Side-chain changes in a minibinder against a bacterial universal stress protein

The target, a bacterial universal stress protein: MFNKIMVATDLSERSMQALRFAVDLALKYDAEIMLLHVISDFMSKEEMVMLRVSVHNFEDIQKQLAISAKEIMETELQRIGASGIKHKLVLREGNPFKEIIHTSEELGADLLVITTNGRTGINEKLMGSTAEHIVRHCKVPMLIVRTDS

The starting binder, 93 residues long: DLKKLLKLIKKLAKIARKNEKLFKLLLLLKFFVQDIKKGGPPNKKAVKFLIKFFKRFFNSLKKDKKISPEVKALFSKVRKTLESQEKKLKEGW

Structure prediction before any mutation:
Amino acid sequence: MFNKIMVATDLSERSMQALRFAVDLALKYDAEIMLLHVISDFMSKEEMVMLRVSVHNFEDIQKQLAISAKEIMETELQRIGASGIKHKLVLREGNPFKEIIHTSEELGADLLVITTNGRTGINEKLMGSTAEHIVRHCKVPMLIVRTDS
Amino acid sequence: DLKKLLKLIKKLAKIARKNEKLFKLLLLLKFFVQDIKKGGPPNKKAVKFLIKFFKRFFNSLKKDKKISPEVKALFSKVRKTLESQEKKLKEGW
Repeated sequence: MFNKIMVATDLSERSMQALRFAVDLALKYDAEIMLLHVISDFMSKEEMVMLRVSVHNFEDIQKQLAISAKEIMETELQRIGASGIKHKLVLREGNPFKEIIHTSEELGADLLVITTNGRTGINEKLMGSTAEHIVRHCKVPMLIVRTDS
Repeated sequence: DLKKLLKLIKKLAKIARKNEKLFKLLLLLKFFVQDIKKGGPPNKKAVKFLIKFFKRFFNSLKKDKKISPEVKALFSKVRKTLESQEKKLKEGW
């Protein structure tokens, strides 16, 4: 029985395939959808310090990333006809697997929905590194959606 | 021409919105070029760092097979323009 279903997405079309499964479950259980995106850290701390002092209005970049992420998530919910379902958009910043685990526990998700591969879509691997870490360490029940390449 | 470069960067950013790493790097590049265009006092350390940083980024993109040839061609134009700006900065310094 599910009341709070979290879907983790990297905003790729592949990762968004999982959203349809979560919406179907949410309709059947009258559950809330929590659509989570983690804005990933891919730069070293030293690089981030230098960027902050080298680029005027560096902080506006984070704002634009957040606005763009929310727009993409809203558009996808609208495209699949799910705007009317109880939902919220959740943005976090950091390491994807750590933030997905932490946020799922913090917000009380009773189901976490993820895809096997995100943007990379490596066909010869069963599971991407982010998904593998989540499966190994997250205590929330999971639905793992295999994606086509 | 910096105006032309900004137009190319904005076009690339629009195409790349769903690729978060690429989008963030293009926004960084946009703001860097805007700073240069405004003609404020150059910070030599910042300029050298950013040019080196973006050269690494362009080399990484060249190897990425998932990026379309059209996107790679636009990046090649951006790279050539940035290299021209680097040469001008070295001559003025």

The site is largely helical, with a hydrophobic surface formed by target M50, L51, I61 and L65 and by the loop residues F42, M43 and V55. The target also offers polar groups at S68, E47 and E71, and along the strand from H37 to S40. The binder meets it with helices 2 and 3 and the loop leading into helix 2.

All structures and binding effects here are computed, not measured. Each variant is compared with its parent sequence, the best design up to that point, and every change is in the binder.

1. Changing R to L at position 17 and N to H at position 19 ranks far lower. In the parent sequence, loop residue R17 hydrogen-bonds to target S68 and pairs with E71, while binder N19 only grazes target R119. Leucine can make neither polar bond, a plausible cost, but the variant has no reliable pose and the changes cannot be separated.

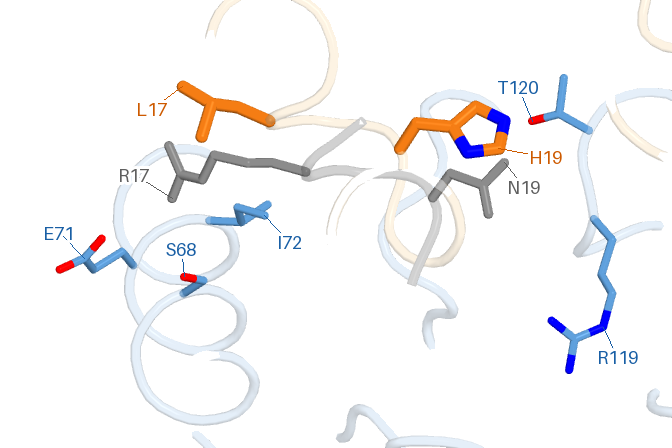
R to L at 17 and N to H at 19 (old side chains gray, new orange), with target S68, E71 and R119 in blue. In every panel, a dashed line is a polar contact in that particular model; the text counts only contacts that most of the models share.

2. With L to V at position 25 and L to F at position 27, the design ranks much lower. These helix 2 leucines rest against the target, the first on F42 and the second on I61 and Q64. Shortening one and enlarging the other may spoil the fit, though no dependable pose emerges to show how.

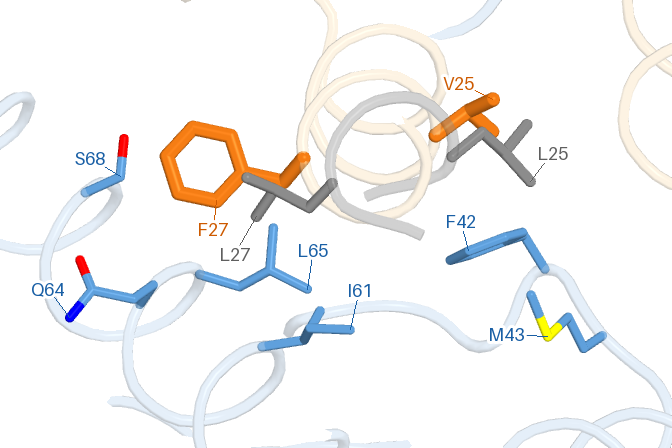
L to V at 25 and L to F at 27, with target F42, I61 and Q64.

3. K to R at position 18, together with F to Y at position 31, ranks higher. The lysine touches only target I72, whereas arginine also reaches E13, hydrogen-bonds to the L11 backbone and forms a salt bridge with E76. The ring at 31 keeps target I61 but leaves V55 and Q64. Arginine's broad, hydrogen-donating tip seems the likelier contributor, but is not tested alone. Both changes carry forward.

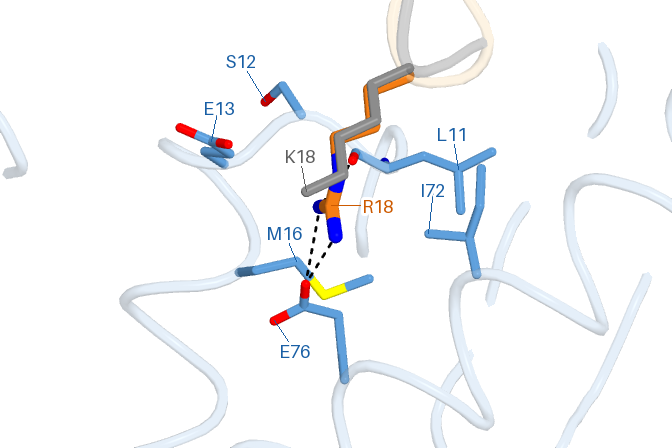
K to R at 18, with target L11, E13, I72 and E76.

4. The variant with E to Q at position 20 and F to V at position 32 ranks higher and becomes the parent sequence. Residue 20 stays against target I39, its hydrogen bond moving from the S40 backbone to H37. Valine reaches target V55, where phenylalanine had no stable partner, and binder L28 joins it. Either the removed charge or the added packing could be responsible.

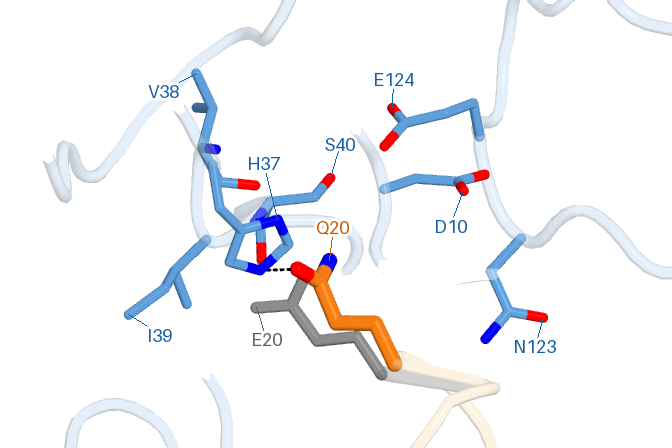
E to Q at 20, with target H37, I39 and S40.

5. On its own, L to I at position 50 ranks lower. This helix 3 side chain moves from target S54 to L51. Some contacts form elsewhere, but binder L28 loses target V55 and binder A46 loses target S54. Branching closer to the backbone may unsettle the surrounding packing.

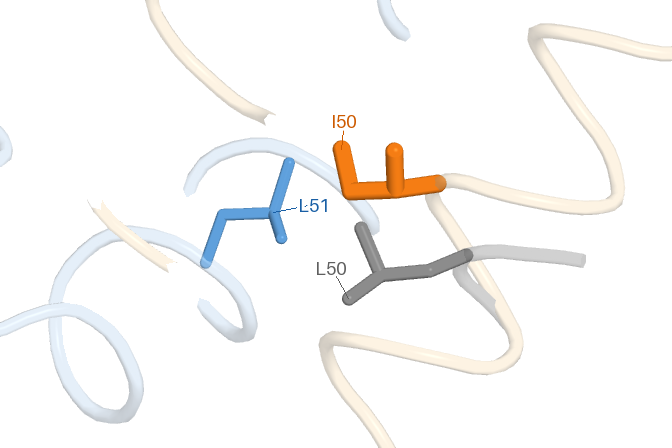
L to I at 50, with target L51 and the old binder overlaid on the new pose.

6. A change of F to K at position 57 ranks higher and is kept. Phenylalanine simply lies against target F42. Lysine preserves that contact, hydrogen-bonds to the F42 backbone and pairs with target E47. The spot appears to suit a long aliphatic stem ending in a positive charge.

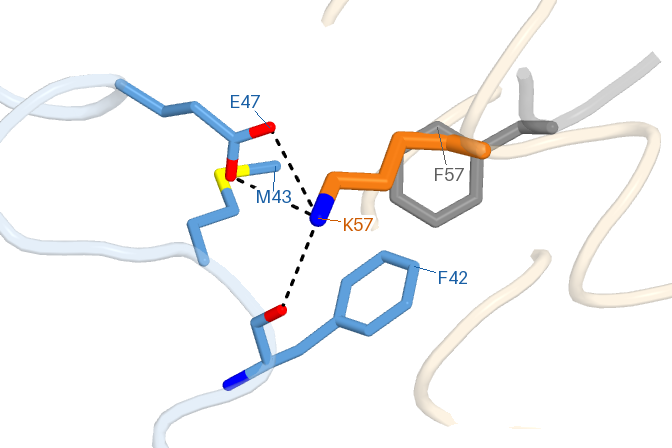
F to K at 57, with target F42, M43 and E47.

7. Combining K to Y at position 21 with K to D at position 57 puts the design far lower. Both lysines contact target F42 in the parent sequence, and the variant cannot be placed with confidence. Aspartate would bring negative charge toward target E47, a likely penalty, although the bulky tyrosine may contribute.

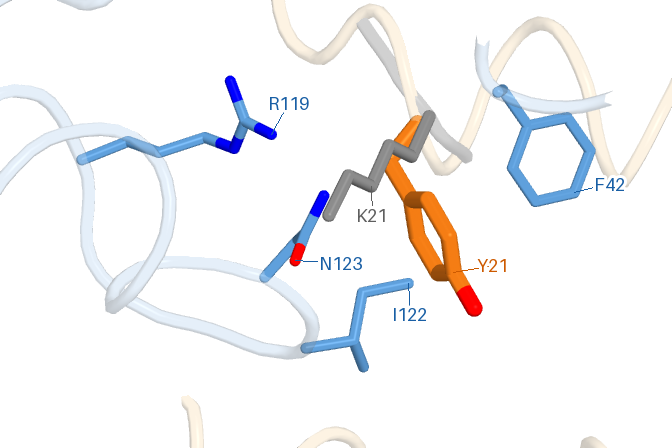
K to Y at 21, with target F42, R119 and I122.

8. F to Y at position 53 ranks far lower. The phenylalanine sits among target M43, E47 and L51, while tyrosine only brushes M50. The binder shifts, and its K21 and L25 both leave target F42. Presumably this niche has no room or bonding partner for the added hydroxyl.

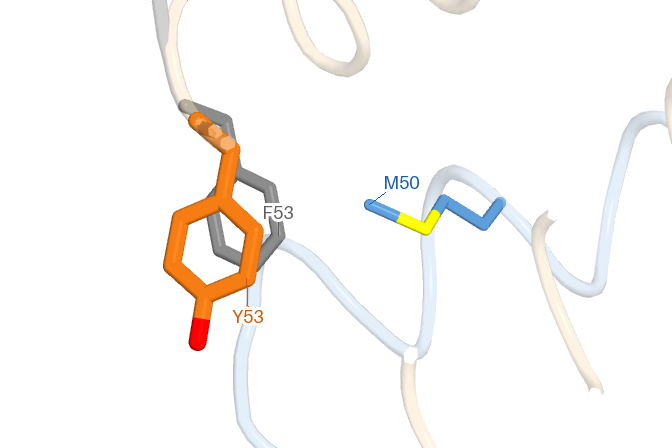
F to Y at 53, with target M50 and the old binder overlaid on the new pose.

9. The single change of K to G at position 21 ranks lower. Without a side chain, the position loses target F42, as does binder L25. The missing packing may explain this, along with glycine's tendency to loosen a helix.

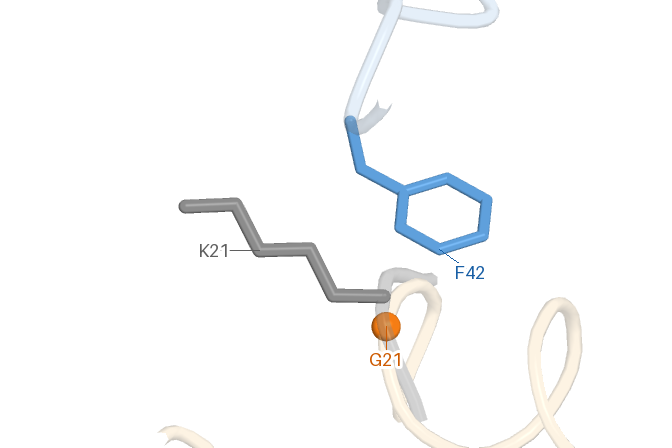
K to G at 21, with target F42.

10. Three changes, K to H at position 21, K to A at position 24 and K to S at position 66, together rank higher. Histidine retains target F42 and adds a hydrogen bond to S40. Alanine keeps target L65 but gives up F42, and serine skims target R119, where lysine had no lasting contact. The new hydrogen bond may help, but no change is isolated. All three enter the parent sequence.

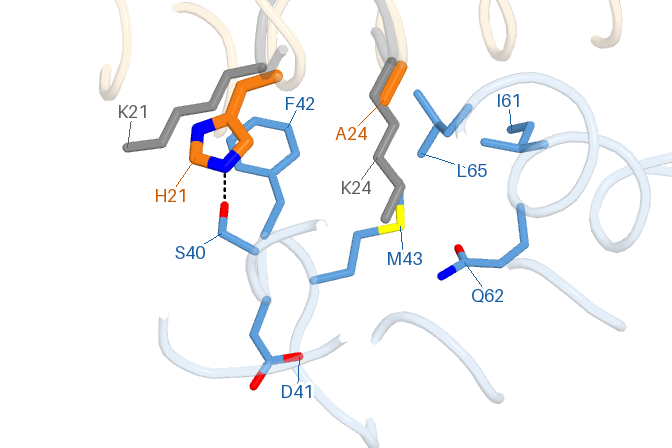
K to H at 21 and K to A at 24, with target S40, F42 and L65.

11. Pairing F to A at position 23 with F to V at position 49 ranks much lower. The ring at 23 covers target L65 and S68, while alanine hardly reaches L65. At 49, valine keeps target M50 but loses E47 and L51. Binder R17 also loses its hydrogen bonds to target S68, suggesting that one or both rings steady the wider interface.

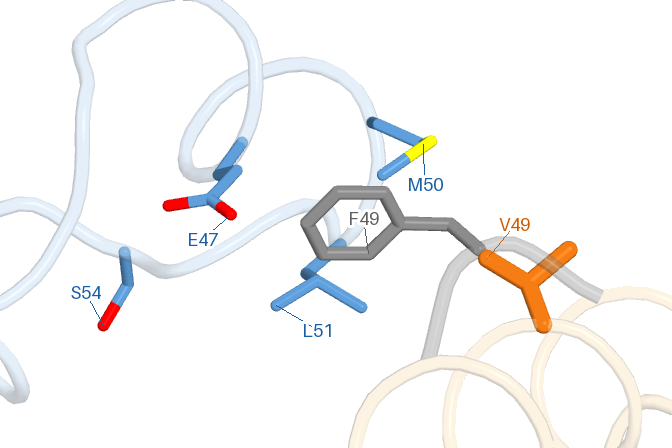
F to V at 49, with target E47, M50 and L51.

12. The design ranks lower with P to Y at position 42 and K to F at position 57. The loop proline touches target S54, whereas tyrosine finds no consistent partner. Phenylalanine at 57 meets target I122 and forfeits lysine's bonds to F42 and E47. That agrees with variant 6, though losing the proline may matter too.

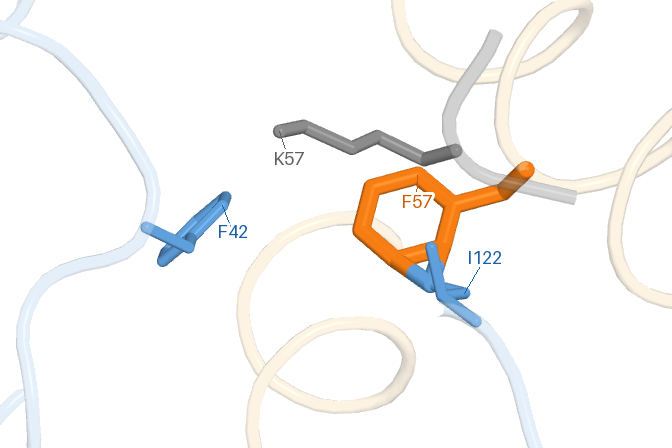
K to F at 57, with target F42 and I122 and the old binder overlaid on the new pose.

13. Alone, F to I at position 49 ranks far lower. Isoleucine still touches target E47, M50 and L51 and adds M43, so the local contacts do not explain the drop. Farther off, binder L25 loses target F42 and binder L28 loses target L51. The flat ring may seat the helices in a way a branched side chain cannot.

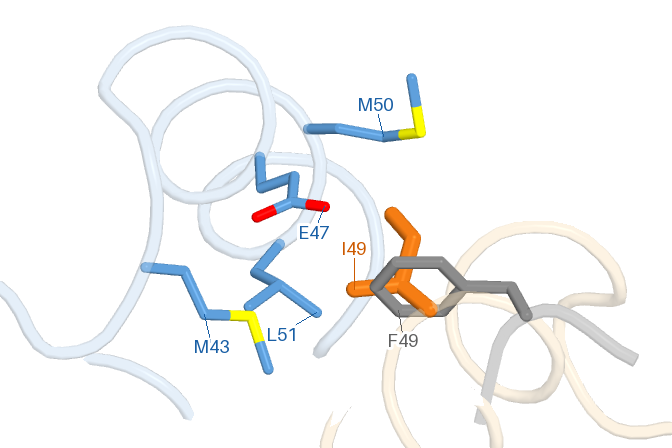
F to I at 49, with target M43, E47, M50 and L51 and the old binder overlaid on the new pose.

14. A variant carrying R to Q at position 18, D to E at position 35 and L to T at position 50 ranks lower. Glutamine lacks arginine's bonds to target L11 and E76. Glutamate contacts target R52 instead of bonding to the H56 backbone, and threonine trades target S54 and V55 for L51. The binder also moves, so the cost cannot be assigned to one change.

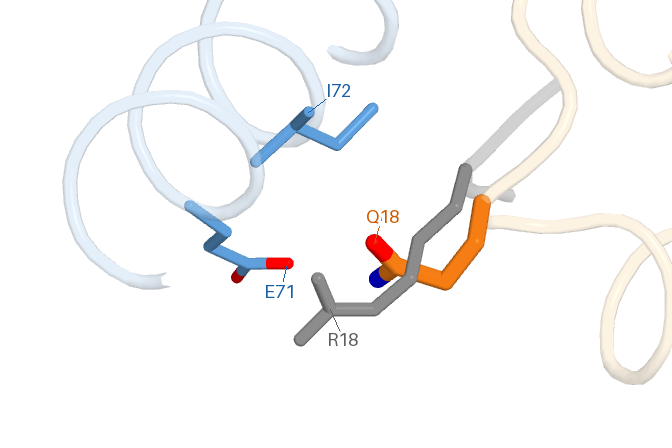
R to Q at 18, with target E71 and I72 and the old binder overlaid on the new pose.

15. R to K at position 17 with A to K at position 46 ranks far lower. Lysine at 17 keeps the charge but loses the bonds to target S68 and E71. At 46, a small residue against target S54 gives way to a positive one near target R52, and the pose shifts. Both lost bonds and charge repulsion are plausible causes.

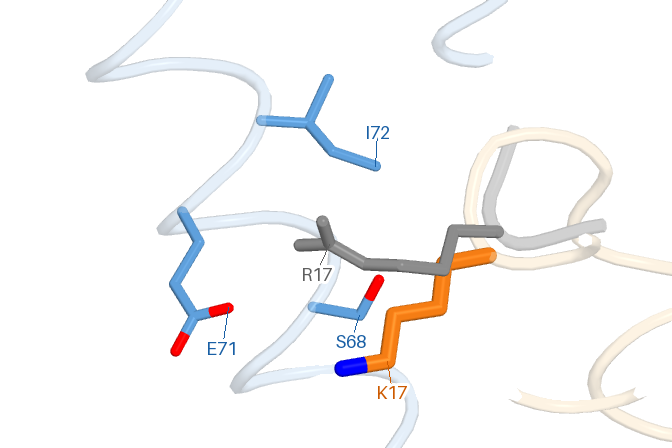
R to K at 17, with target S68, E71 and I72 and the old binder overlaid on the new pose.

The best design is variant 10, which ranks far higher than the start and has a confidently predicted interface. Its accumulated changes give it R18, Q20, H21, A24, Y31, V32, K57 and S66.

Its sequence: DLKKLLKLIKKLAKIARRNQHLFALLLLLKYVVQDIKKGGPPNKKAVKFLIKFFKRKFNSLKKDKSISPEVKALFSKVRKTLESQEKKLKEGW

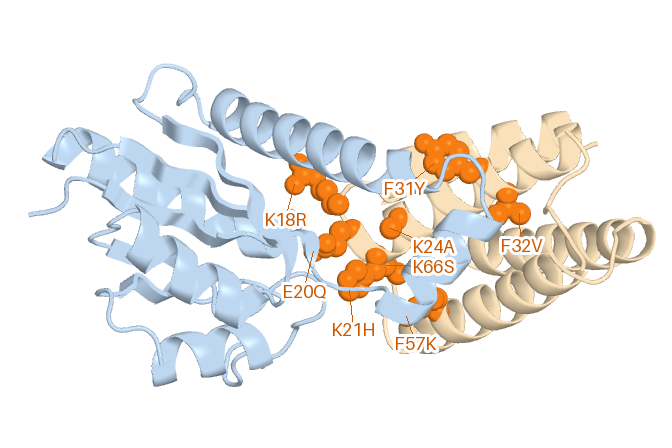
The final complex, with the target pale blue, the binder pale orange and side chains that differ from the start as orange spheres.

The predictions favor a closely fitted hydrophobic center. Phenylalanines at binder positions 49 and 53, against target E47, L51 and the neighboring methionines, have the clearest support, followed by leucine at 50. Binder F23, L25, L28 and V32 extend the modelled packing, though none is tested alone.

Around that center, they favor side chains that both pack and make polar bonds: lysine at 57 for target F42 and E47 and, on evidence from combined changes, arginines at 17 and 18 for target S68, E71 and E76. Neutral polar residues at 20 and 21 appear to suit the target strand, and aspartate at 35 the backbone of target H56.

The predictions argue against tyrosine at 53, beta-branched residues at 49 or 50, and glycine at 21. Less certainly, they also disfavor replacing either loop arginine or placing like charges beside target E47 and R52.